Engineer: The target is KhpA, an RNA-binding protein from Clostridia, possibly just one domain of it: MKELLKTVVKPLLHHPEELQIEESREGKKIKLEVKVDPDDMGRIIGKGGKRANAIRSVMKAKGTIDGVRIIVDIVE

The starting binder is an antibody Fv, with its heavy chain (HC) and light chain (LC) each numbered sequentially: VH: QVQLQESGPGLVKPSETLSLTCTVSGFSIRKGFWHWVRQAPGKGLEWLGVIEIDGSIMYNTPFTSRLTISVDTSKNQFSLKLSSVTAADTAVYYCARGKDVAEYHWGQGTLVTVSS VL: EIVLTQSPDFQSVTPKEKVTITCRASQSGVDMWHWYQQKPDQSPKLLIKHEDWPASGIPSRFSGSGSGTDFTLTINSLEAEDAATYYCQQSVNGLQTFGQGTKLEIK

Where does it sit?

Analyst: The HC meets the target's helical D39, G42 and I45, its loop at K47 and G48, and its terminal E76. The LC covers target strands bearing K29, K31, R69, I71 and D73. All structures and binding changes here are computed predictions, not laboratory measurements.

Engineer: What does the first trial, HC S56->W / LC K49->M, do?

Analyst: The modelled interaction stays about the same. In CDR-H2, tryptophan trades serine's hydrogen bond to target K47 for packing against K47 and G48. The LC framework lysine's salt bridge to target D73 disappears, but HC K99 forms one instead, which may compensate. The starting design remains the baseline.

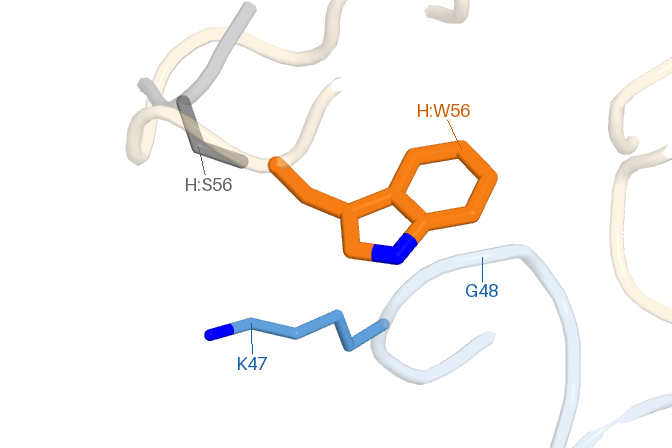
HC S56->W beside target K47 and G48, with the old side chain gray, the new one orange and target residues blue. Only one of the repeated predictions is pictured each time, with dashes for its possible hydrogen bonds; the discussion ignores those that don't recur across predictions.

Engineer: And HC K31->Y?

Analyst: It makes little difference to the modelled interaction. This CDR-H1 position gives up a salt bridge with target D39 and rests against target P38. An aromatic ring on proline plausibly offsets the lost charge pair. The baseline keeps lysine.

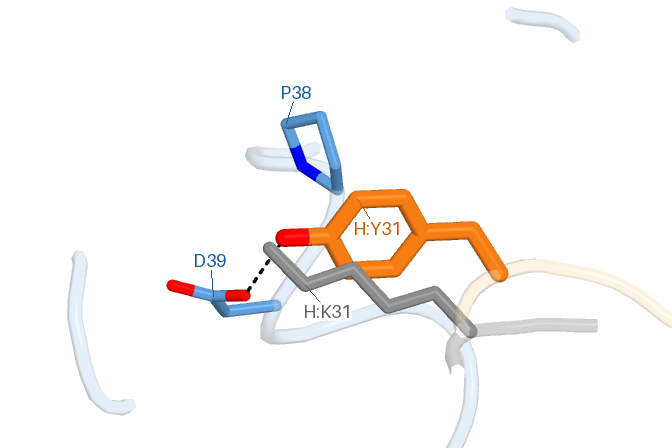
HC K31->Y near target P38 and D39.

Engineer: What about HC K99->V, in CDR-H3?

Analyst: The modelled interaction gets stronger, and this becomes the baseline. Both side chains pack against target E76, so that contact alone doesn't explain it. Elsewhere, HC K31, F33 and D54 gain packing with target D39, G46 and K47, respectively. The compact, branched valine may help the neighboring loops settle.

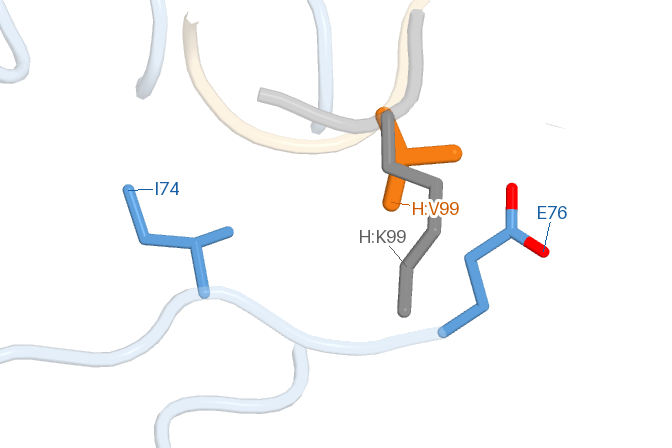
HC K99->V with target I74 and E76.

Engineer: How does HC S56->R / LC E51->M compare with that?

Analyst: The modelled interaction is essentially unchanged, so neither is kept. Arginine replaces the hydrogen bond to target K47 with packing, bringing two positive charges together. In CDR-L2, methionine only grazes target R69, where glutamate makes a salt bridge. Both polar contacts seem dispensable, although opposing effects could be cancelling.

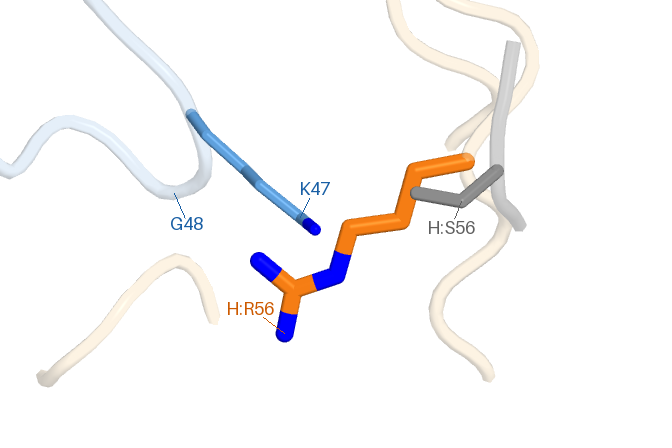
HC S56->R beside target K47 and G48.

Engineer: What happens with HC E52->L / HC D100->I?

Analyst: The modelled interaction gets much weaker. In the baseline, HC E52 lies against target K47 and hydrogen-bonds to the G48 backbone, while HC D100 pairs with target R56 and hydrogen-bonds to the I74 backbone. Hydrocarbon side chains cannot supply those polar bonds, a likely cause. However, the variant cannot be placed reliably, so its contacts are unknown.

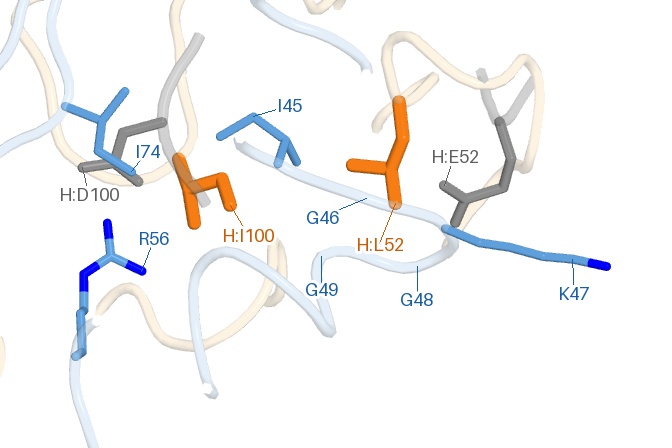
HC E52->L / HC D100->I with target K47, G48, R56 and I74.

Engineer: And LC Q96->L, in CDR-L3?

Analyst: It sharply weakens the modelled interaction. Neither residue consistently touches the target, so direct contacts offer no explanation. LC W53 gains packing with target D73, while HC F33 loses target G42 and G46. The glutamine may support the arrangement of the binding loops.

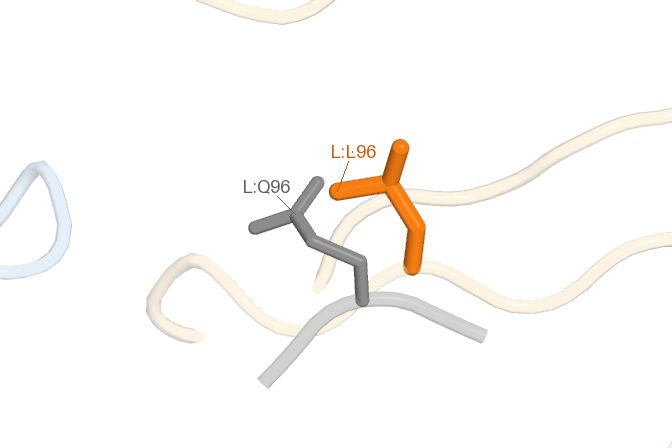
LC Q96->L, with no target residue close enough to draw.

Engineer: What comes of HC F33->R / HC R97->P?

Analyst: A far weaker modelled interaction, with a shifted pose. The CDR-H1 phenylalanine covers target G42, I45 and G46, whereas arginine lies against G48. Proline removes CDR-H3's salt bridge to target E76 and might distort the loop. Either substitution could be responsible, or both.

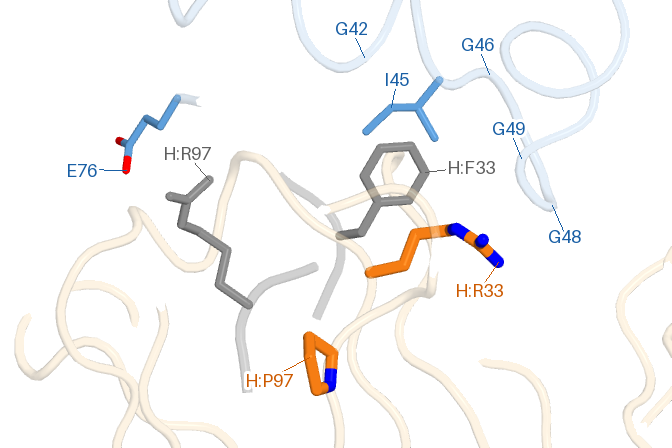
HC F33->R / HC R97->P with target G42, I45, G46, G48 and E76.

Engineer: How about LC E51->I / LC G94->L?

Analyst: Together they strengthen the modelled interaction. Isoleucine loses the salt bridge and scarcely reaches target R69. In CDR-L3, leucine exchanges glycine's backbone hydrogen bond with target G48 for packing over G48 and G49. HC F27 also gains contact with target P38, and HC V101 with target I45. Glycines leave room for a nonpolar side chain to approach, which may suit leucine, but neither substitution is tested alone. Both join HC V99 in the baseline.

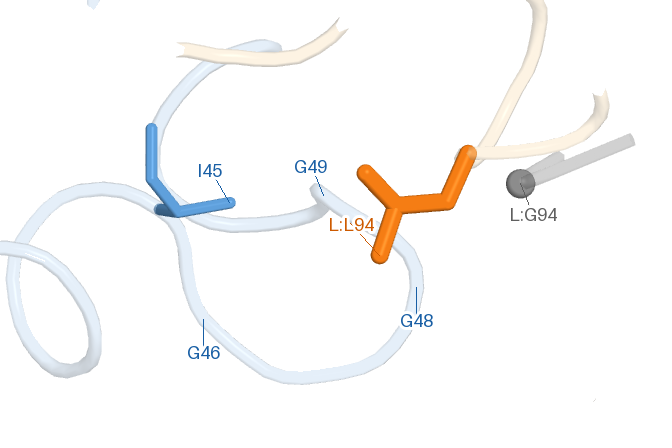
LC G94->L near target I45, G46, G48 and G49.

Engineer: What does HC K31->Y do on this baseline?

Analyst: Here the modelled interaction gets weaker. Tyrosine packs against target P38 and D39 without lysine's salt bridge, and the recently gained HC F27 and V101 contacts disappear. It may now compete with HC F27 for the proline, which would explain why the same substitution is neutral in the starting design.

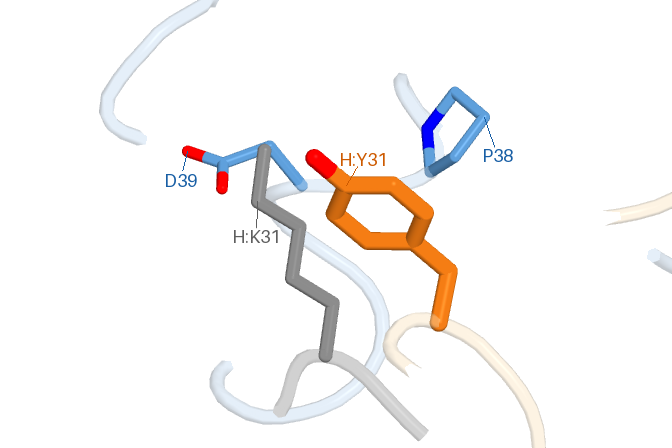
HC K31->Y beside target P38 and D39.

Engineer: And LC V30->D, in CDR-L1?

Analyst: The modelled interaction holds roughly level. Valine has no stable partner, while aspartate forms a salt bridge with target K60. That pair may barely repay the cost of shedding water, and HC packing is both gained and lost elsewhere. The baseline retains valine.

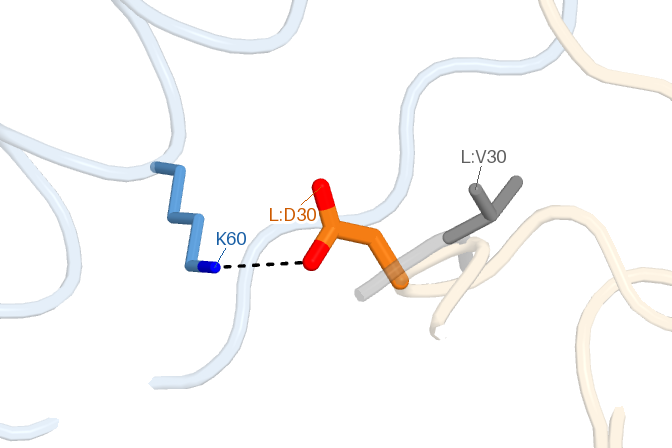
LC V30->D with target K60.

Engineer: What about HC K31->Y / HC S56->D?

Analyst: That pair weakens the modelled interaction. Tyrosine again replaces the target D39 salt bridge with packing on P38 and D39. Aspartate gives up serine's hydrogen bond to target K47, lying against it and bonding to the G48 backbone. The pose moves, and HC E52 loses those same contacts. Since tyrosine alone is already unfavorable here, aspartate's share is unclear.

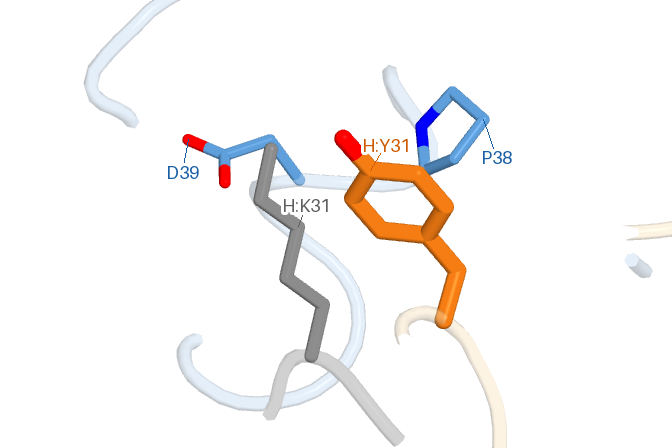
HC K31->Y with target P38 and D39.

Engineer: How does LC W53->D / LC P54->L fare?

Analyst: The modelled interaction becomes much weaker. The CDR-L2 tryptophan spans target K31, E33, I71 and D73; aspartate reaches only K31, albeit with a salt bridge. LC H50 also loses its hydrogen bond to the target V72 backbone. Neither residue at LC position 54 makes lasting contact, though proline may shape the loop.

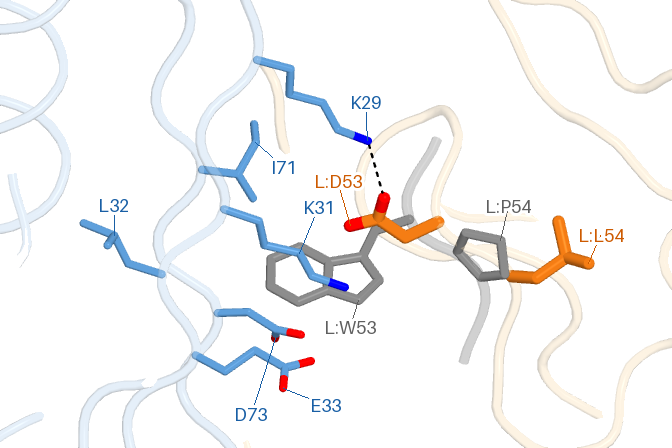
LC W53->D / LC P54->L near target K31, E33, I71 and D73.

Engineer: And HC A102->Y / LC W53->D?

Analyst: The modelled interaction is weaker than the baseline's. In CDR-H3, tyrosine adds a hydrogen bond to target D73 where alanine has no regular contact. The aspartate again pairs with target K31, but sits near the like-charged D73. Both trials removing tryptophan suggest that a charge pair cannot replace its broad ring, although neither isolates it.

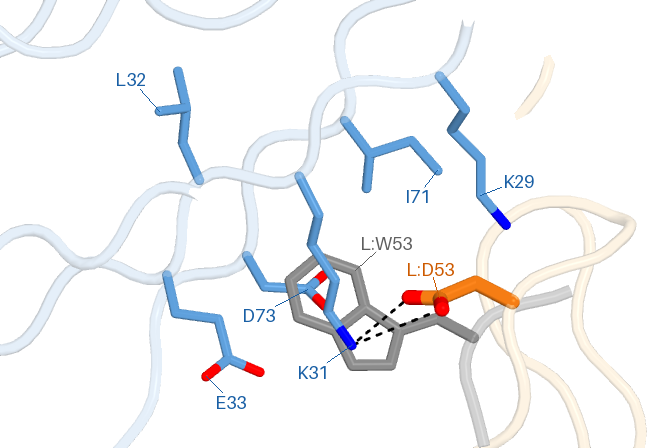
LC W53->D beside target K31, E33, I71 and D73.

Engineer: What does HC E52->Y do?

Analyst: It makes the modelled interaction weaker. Glutamate's contacts with target K47 and G48 give way to tyrosine packing against target M41 and I45, and the binder shifts. The glutamate probably helps hold CDR-H2 in register with the target loop.

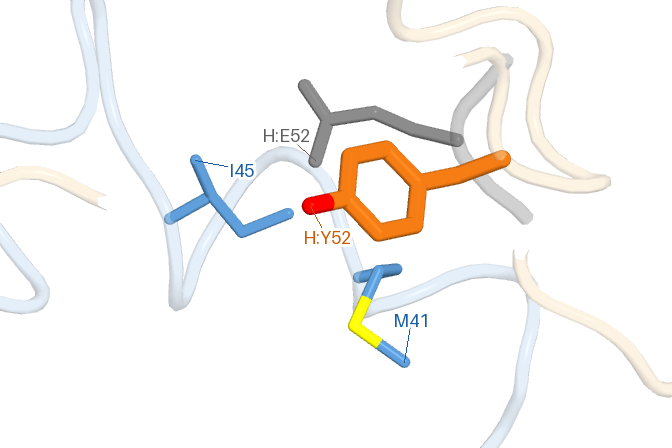
HC E52->Y near target M41 and I45, with the old binder laid onto the new pose.

Engineer: And HC D100->S?

Analyst: The modelled interaction weakens greatly. Serine merely brushes target I74 and V75, losing the R56 salt bridge and I74 backbone hydrogen bond. Aspartate's charge and reach apparently outweigh its closeness to the acidic target D73, consistent with the earlier trial containing isoleucine here.

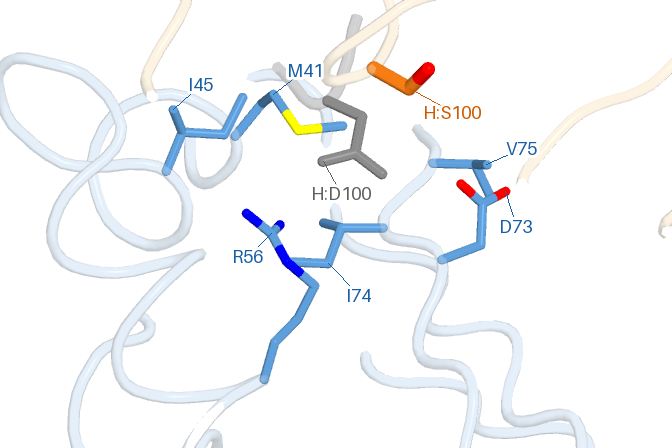
HC D100->S with target R56, D73, I74 and V75.

Engineer: Which design is best overall?

Analyst: The one carrying HC K99->V / LC E51->I / LC G94->L: VH: QVQLQESGPGLVKPSETLSLTCTVSGFSIRKGFWHWVRQAPGKGLEWLGVIEIDGSIMYNTPFTSRLTISVDTSKNQFSLKLSSVTAADTAVYYCARGVDVAEYHWGQGTLVTVSS VL: EIVLTQSPDFQSVTPKEKVTITCRASQSGVDMWHWYQQKPDQSPKLLIKHIDWPASGIPSRFSGSGSGTDFTLTINSLEAEDAATYYCQQSVNLLQTFGQGTKLEIK

Its modelled interaction is much stronger than the starting design's, and its interface is predicted with moderate confidence.

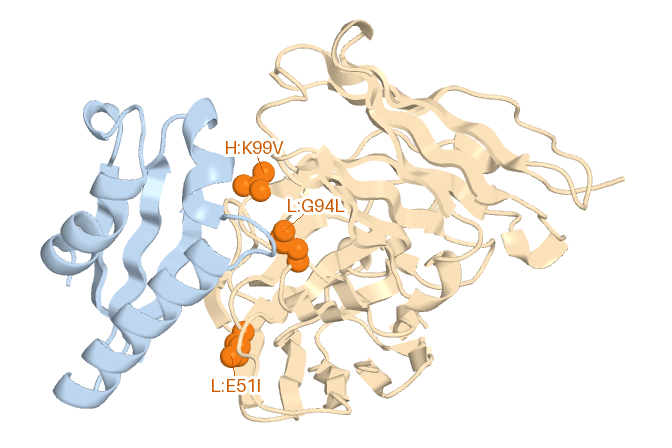
The final complex, with the target pale blue, the binder pale orange and side chains differing from the start as orange spheres.

Engineer: So what does this target want from a binder?

Analyst: The predictions favor acidic anchors: HC D100 for target R56 and the I74 backbone, and HC E52 for the target loop at K47 and G48. They favor compact valine at HC 99 and, in the final setting, HC K31 opposite target D39. Paired substitutions suggest, less certainly, aromatic rings at HC F33 over the helix and LC W53 across the strands, positive HC R97 beside target E76, and nonpolar LC I51 and L94 together.

They argue against removing the acidic anchors, trading broad aromatic packing for a charge, or replacing LC Q96 with leucine, even though it makes no steady contact. An added salt bridge alone is no assurance of stronger predicted binding.